An arginine on one of the target's helices stands out at this site, with a partly hydrophobic surface beside it. The target is the mitochondrial small ribosomal subunit protein uS8m from Pezizomycotina. All structures and binding outcomes here are computed, and none comes from an assay.

Target sequence: MGIQQITNMCSHLQNASRARLGLTSLPNTKYNLALALALHRAGFISSITRGGPHPPTPEALMTYEPEPVTSANVATRRLWVGLKYWNEEPVLKELKPISKPSRLVTASLEQLNRVARGFPAGYMKGLQLGECLFVNTDRGVLEVREAVERKVGGLVLCKVK

Starting binder, 91 residues: GEEELRERTGMYKKEAMLRLIEVLSAAKDLGTGLTARELVNELAKALDDAESPEEVLEVEEEFVEKYFKGSKAYDLMKKAIKRAYEEDAAQ

Structure prediction before any mutation:
């Protein structure tokens, strides 16, 4: 599983938010889906829909019917995510990769607990108010506070605000 | 092996979560009594201890029965779960 997918997703979503797009797509991969689900749970995006190479119309979103992924259409499928705005400003302001292909950053439960409380640990700075950290763990991709609650560490993917 | 089972189980959990989010994105008010975020959190908690694809689908089916019975989305969700059972059996 290539960490480059996470780096690409961070850049893409940040660019889409800065451009004030309502909807944008990501490659339909397991890693992208895992992070998108975590972002949705944390409140940074409004929706996730698996669809084709073209954006779904508002009418299609209103009349949703699940379409199975088949071997015939799997190569063209994408994850469409809805972006959120409050008072015309993006809810998803910045996504900063922490692990990169050149340098993977793993964190123990103890290190994650320190970072979540605002203290530095290893090469990570403590989180500031309004920041979330996403970690790939044995329990899936989790926001750092959930990872601490579930007592797991893992590969630190990105910081998001 | 056990690693392959764990990976498939994780995949089924992610697919179950995506199905829920897709339904919630399509509907303004499903009459479930819970917010979209509450429903997502409830399904995530229910799936936590599932250890096989079959257990994931059983949990999802119970979740749909508990929260979506009588709603407009019920038949669509049951149909999607049935397809997932058929795909698992074909493996």

The binder's first helix lies across target Leu33, Leu37 and Ile48, its second meets that arginine, target Arg41, and its fourth reaches a target loop. Residues below are the binder's unless marked as the target's.

The first variant changes leucine 18 to phenylalanine and arginine 83 to glutamine. Leu18 sits against target Leu33, Ile48 and Arg50, and Arg83 against target Pro68. Honestly, the mutant looks like a large step backward in predicted binding. Phe18 keeps its neighbours and adds target Thr49, while Gln83 only grazes target Pro66. Either the ring's bulk or the lost proline contact could be responsible.

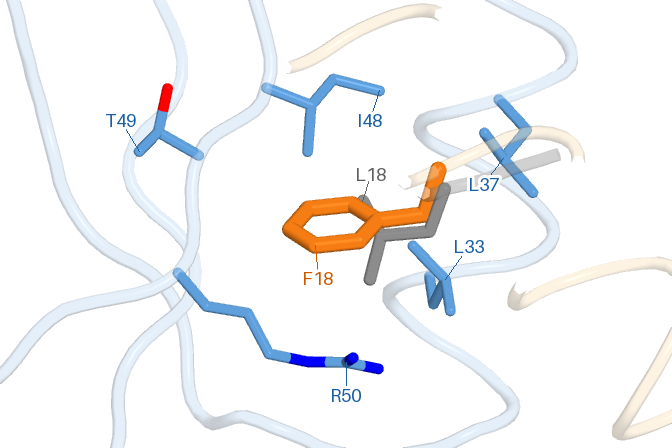
Leucine 18 to phenylalanine, with the old side chain gray, the new one orange, and target residues including Leu33, Ile48 and Arg50 blue. Throughout, dashed lines are the polar contacts of just the one model drawn; the text counts only contacts that most of the models share.

Leucine 18 to phenylalanine now comes with glutamate 22 to aspartate. Glu22 touches target Thr49 and Tyr64 and hydrogen-bonds to the backbone of target Arg50. Given these mutations, binding is expected to fall far short of the working design, still the starting sequence. No reliable pose emerges. Aspartate may be too short to reach that backbone, though Phe18 is also suspect.

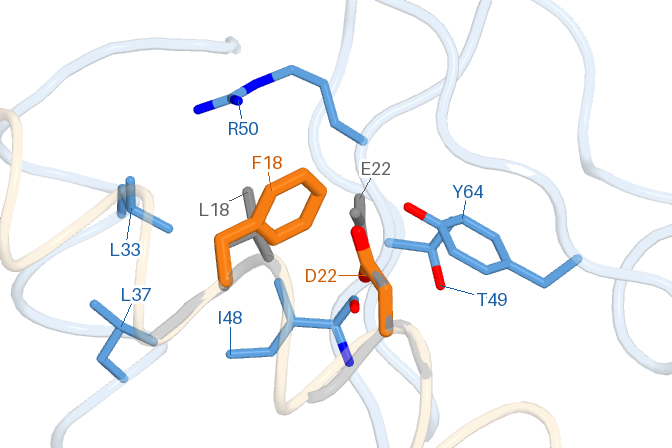
Leucine 18 to phenylalanine and glutamate 22 to aspartate, overlaid on the earlier pose near target Ile48, Arg50 and Tyr64.

On the second helix come valine 40 to glutamine and asparagine 41 to tryptophan. Val40 rests on target Arg41, and Asn41 hydrogen-bonds to it. By the model's reckoning, this variant is a much weaker binder. Gln40 gains a hydrogen bond to target His40, but Trp41 leaves the arginine for target Glu146 and Glu149. Glu22 loses its backbone bond and Asp48 its salt bridge to target Arg139, suggesting that the larger residues shift the binder.

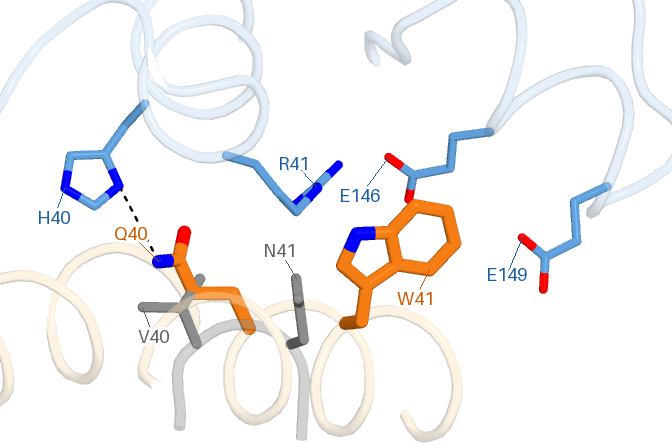
Valine 40 to glutamine and asparagine 41 to tryptophan, with target His40, Arg41, Glu146 and Glu149.

Next are glutamate 15 to histidine and isoleucine 21 to phenylalanine. Glu15 forms a salt bridge with target Arg50, and Ile21 nestles among target His40, Ser47 and Ile48. The prediction looks like a major setback. The binder cannot be placed confidently, perhaps because a charge pair is gone or the ring crowds its site.

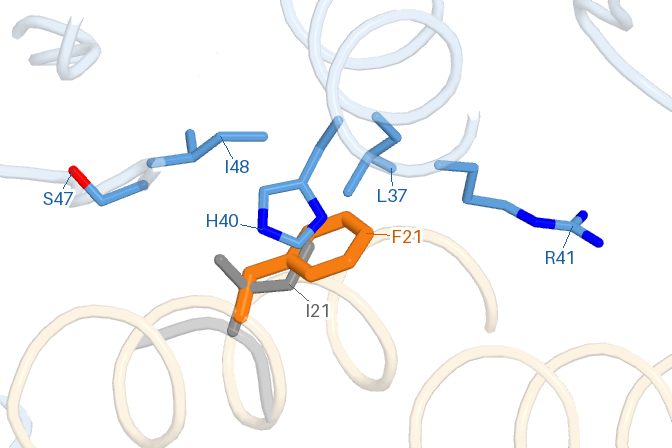
Isoleucine 21 to phenylalanine, overlaid on the earlier pose near target His40, Ser47 and Ile48.

Glutamate 22 to tyrosine replaces the backbone-binding side chain, while lysine 28 to arginine alters a loop residue that brushes target Met62. Given this pair, binding is expected to trail the working design badly. The pose is uncertain. Since position 28 keeps its charge, the bulky tyrosine seems the likelier cause.

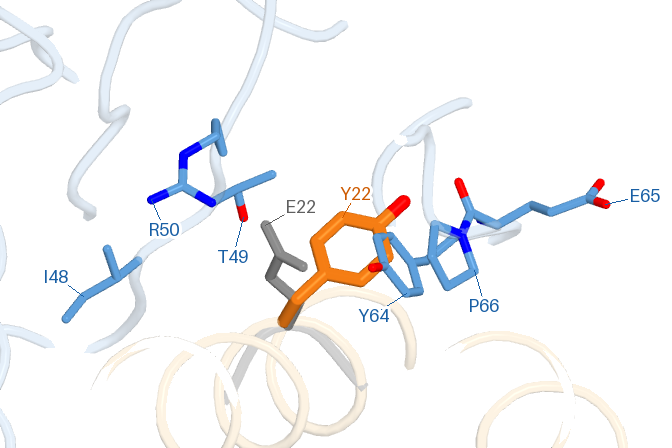
Glutamate 22 to tyrosine, superimposed on the earlier pose beside target Thr49, Arg50 and Tyr64.

Glutamate 15 to serine and arginine 83 to proline change the partners of target Arg50 and Pro68. The model rates this variant far weaker and finds no dependable placement. Serine cannot form the salt bridge, and proline may distort the fourth helix.

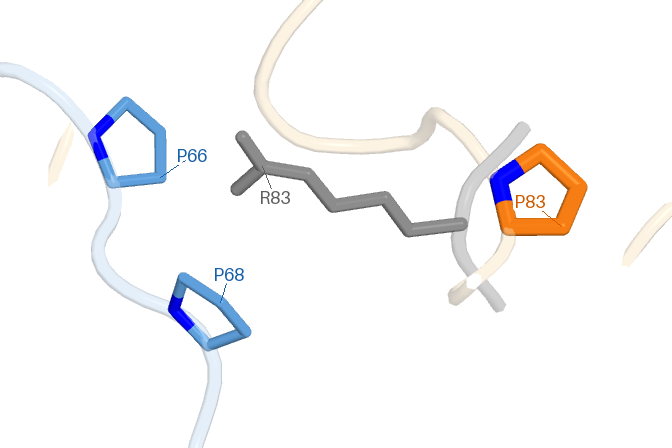
Arginine 83 to proline, overlaid on the earlier pose near target Pro66 and Pro68.

Asparagine 41 to glutamine lengthens a partner of target Arg41, and leucine 76 to arginine replaces a fourth-helix residue skimming target Tyr64 and Pro66. Frankly, the computed result looks like a long step backward. With no trustworthy pose, a misaligned hydrogen bond and disturbed binder packing are only guesses.

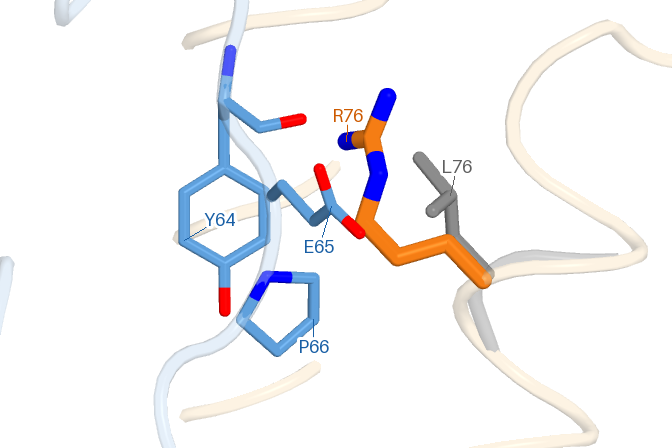
Leucine 76 to arginine, superimposed on the earlier pose beside target Tyr64, Glu65 and Pro66.

The next variant takes glutamate 22 to glutamine, at the contact with target Thr49, Arg50 and Tyr64, and leucine 30 to glutamine, at a loop position without a lasting contact. Given these mutations, it is expected to surpass the working design, and both are carried forward. Gln22 keeps the same partners, and Gln30 gains none. Contacts do not explain the gain, though a neutral amide may be easier to bury than a carboxylate.

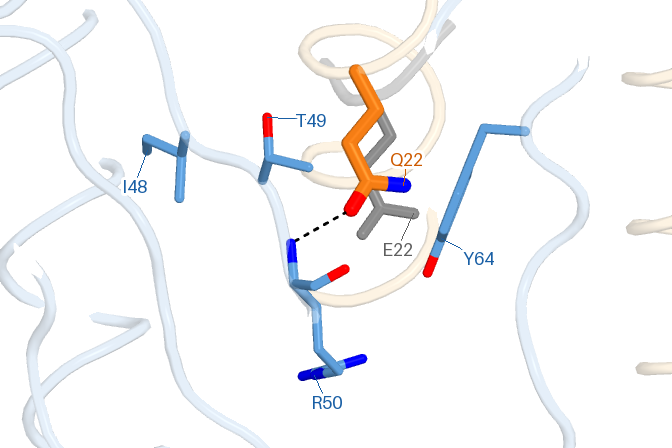
Glutamate 22 to glutamine, with target Thr49, Arg50 and Tyr64.

Leucine 18 to glutamate is paired with alanine 26 to isoleucine. Leu18 covers target Leu33, Ile48 and Arg50, and Ala26 now meets target Leu61 and Met62. By the model's reckoning, binding is much weaker. No convincing pose appears, plausibly because a charge lands on a hydrophobic patch, although isoleucine could also crowd the target loop.

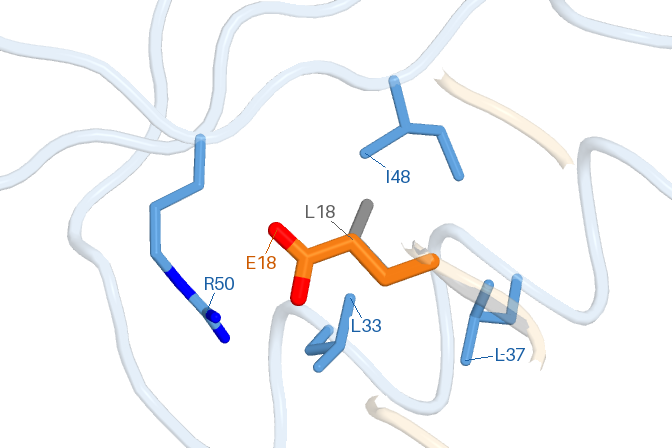
Leucine 18 to glutamate, overlaid on the earlier pose near target Leu33, Leu37 and Ile48.

Isoleucine 21 to leucine reshapes the contact with target His40, Ser47 and Ile48, and alanine 80 to methionine enlarges a residue against target Pro66. The mutant looks like a large loss in predicted binding. Leu21 misses target Ser47, Met80 hardly meets the proline, and Val40 parts from target Arg41. Shape appears to matter beyond hydrophobicity at one or both positions.

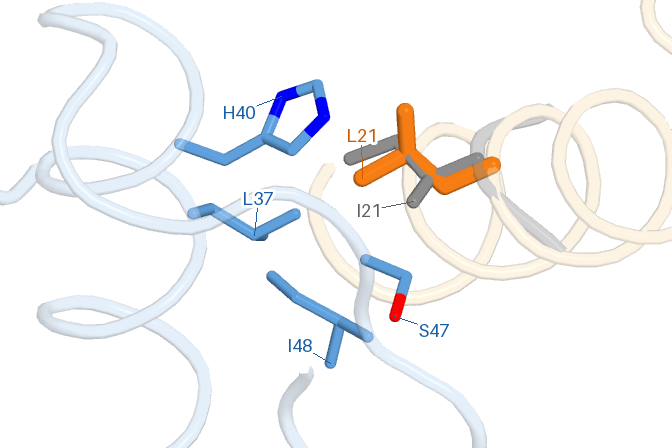
Isoleucine 21 to leucine, with target His40, Ser47 and Ile48.

Then come lysine 14 to glutamate and lysine 45 to arginine. Lys14 lies along target Leu33, Ala34 and Leu37, whereas Lys45 has no stable partner. With these mutations, the variant is expected to outperform the working design, and it takes over. Glu14 forms a salt bridge with target Lys30 and still touches target Leu37, while Arg45 stays unengaged. The charge reversal probably helps, but it is not tested alone.

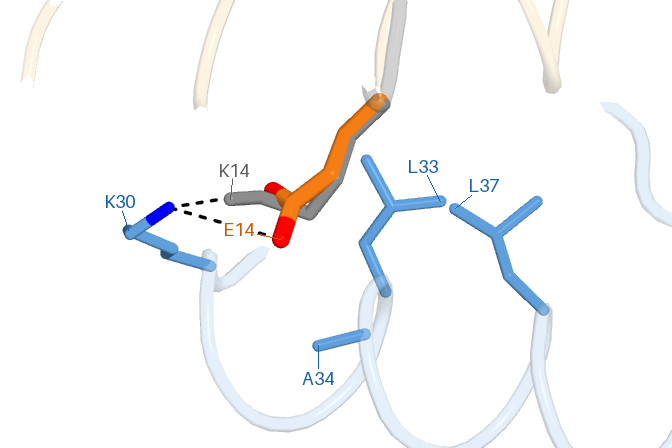
Lysine 14 to glutamate, with target Lys30, Leu33, Ala34 and Leu37.

Glutamine 22 to glutamate restores the charge beside target Thr49 and Arg50, and arginine 83 to lysine alters the contact with target Pro68. The model judges this a weaker binder. Glu22 retains the contacts, while Lys83 loses hold of the target. The result fits a preference for Gln22, Arg83 or both.

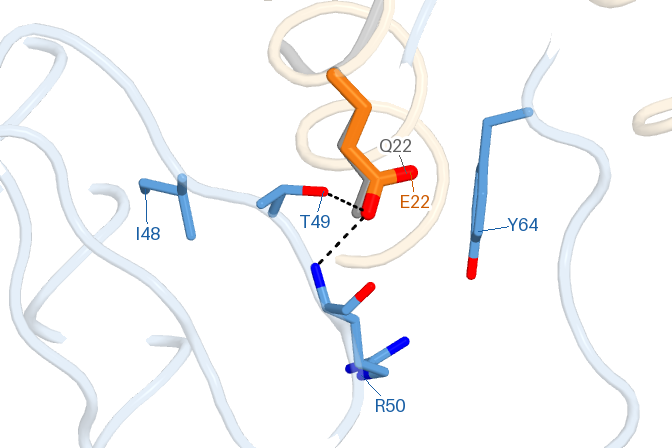
Glutamine 22 to glutamate, with target Thr49, Arg50 and Tyr64.

Glutamine 22 to phenylalanine replaces the same backbone-binding amide, and alanine 26 to arginine enlarges the neighbour of target Leu61 and Met62. Honestly, the prediction looks like a step backward. Phe22 turns to target Leu61 and Tyr64, giving up the hydrogen bond, and Arg26 bonds to the backbone of target Met62. Meanwhile Met17 loses target Leu37 and Ile21 loses target Ile48, so the new loop contacts may unseat the first helix.

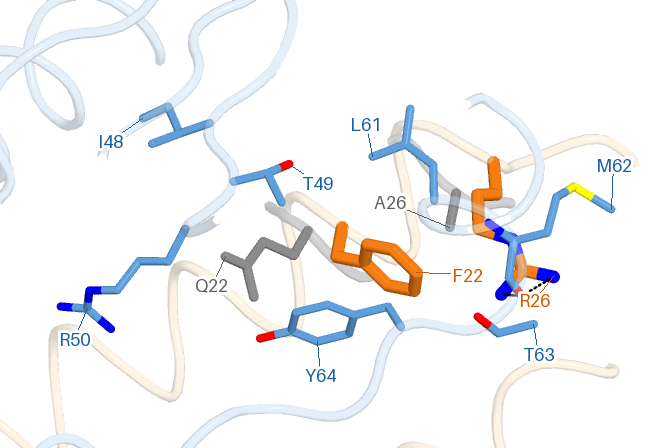
Glutamine 22 to phenylalanine and alanine 26 to arginine, with target Arg50, Leu61, Met62 and Tyr64.

Serine 25 to histidine accompanies arginine 45 to histidine. Ser25 lightly brushes target Ser46, Ser47 and Ile48, and Arg45 has no regular partner. Given these mutations, binding is expected to roughly equal the working design, which is retained. His25 settles on target Ser47 and His45 grazes target Arg41, apparently with little net benefit.

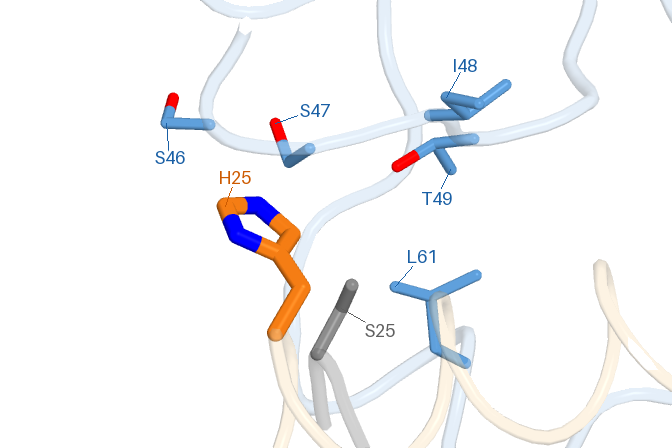
Serine 25 to histidine, with target Ser46, Ser47 and Ile48.

In the first helix come glycine 10 to leucine and methionine 17 to leucine. Gly10 makes no consistent contact, and Met17 leans on target Leu37. By the model's reckoning, this variant binds more strongly, and both mutations are kept. Leu10 reaches target Arg139 and Gly140, Leu17 holds target Leu37, and Arg37 adds a hydrogen bond to the backbone of target Ala42. Extra packing and a steadier helix without glycine may both contribute.

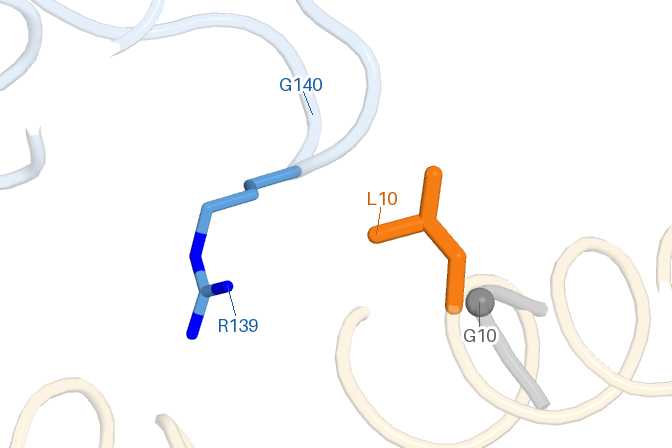
Glycine 10 to leucine, with target Arg139 and Gly140.

Aspartate 29 to leucine, in a loop, and glutamate 65 to lysine, in the third helix, change residues without persistent target contacts. In predicted binding, the mutant looks like a wash and is not kept. Neither new residue engages the target, which probably explains why.

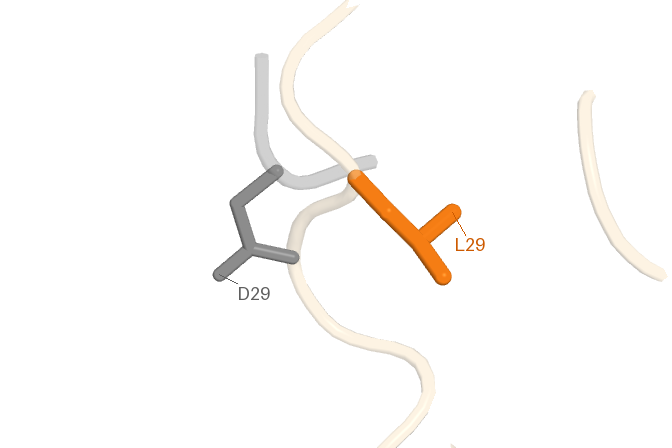
Aspartate 29 to leucine, with no target residue near enough to show.

The best design carries Leu10, Glu14, Leu17, Gln22, Gln30 and Arg45. It is predicted to bind far better than the start, with a confidently modelled interface.

Final sequence: GEEELRERTLMYKEEALLRLIQVLSAAKDQGTGLTARELVNELARALDDAESPEEVLEVEEEFVEKYFKGSKAYDLMKKAIKRAYEEDAAQ

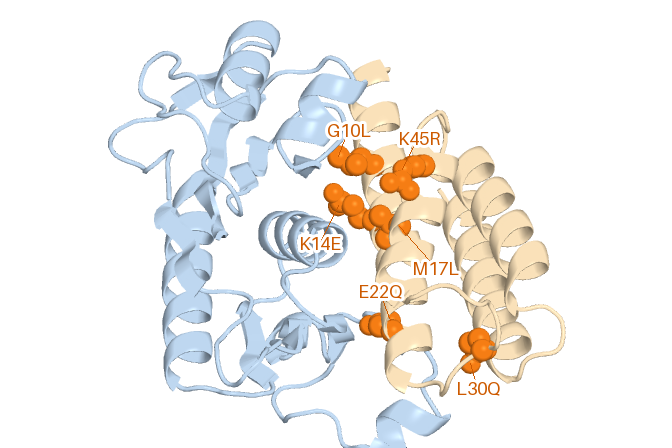
The final complex, with the target pale blue, the binder pale orange and side chains that differ from the start as orange spheres.

Because the mutations come in pairs, individual preferences remain inferences. The predictions favor a first helix with aliphatic residues at 10, 17, 18 and 21, particularly Leu18 and Ile21 over target Ile48. Around them, they favor Glu15 opposite target Arg50, neutral Gln22 at that arginine's backbone, and Glu14, although its salt bridge to target Lys30 is absent from the final model.

On the second helix, they favor keeping Arg37, compact Val40 and Asn41 around target Arg41, with acidic Asp48 pairing with target Arg139 and Arg150. The target loop from Leu61 to Pro68 is met by small Ala26 and Ala80, by Lys79 opposite target Glu65, and by Arg83. The changes to avoid, on these predictions, are aromatic rings at 18, 21, 22 or 41, a negative charge at 18, and the loss of Glu15 or Arg83.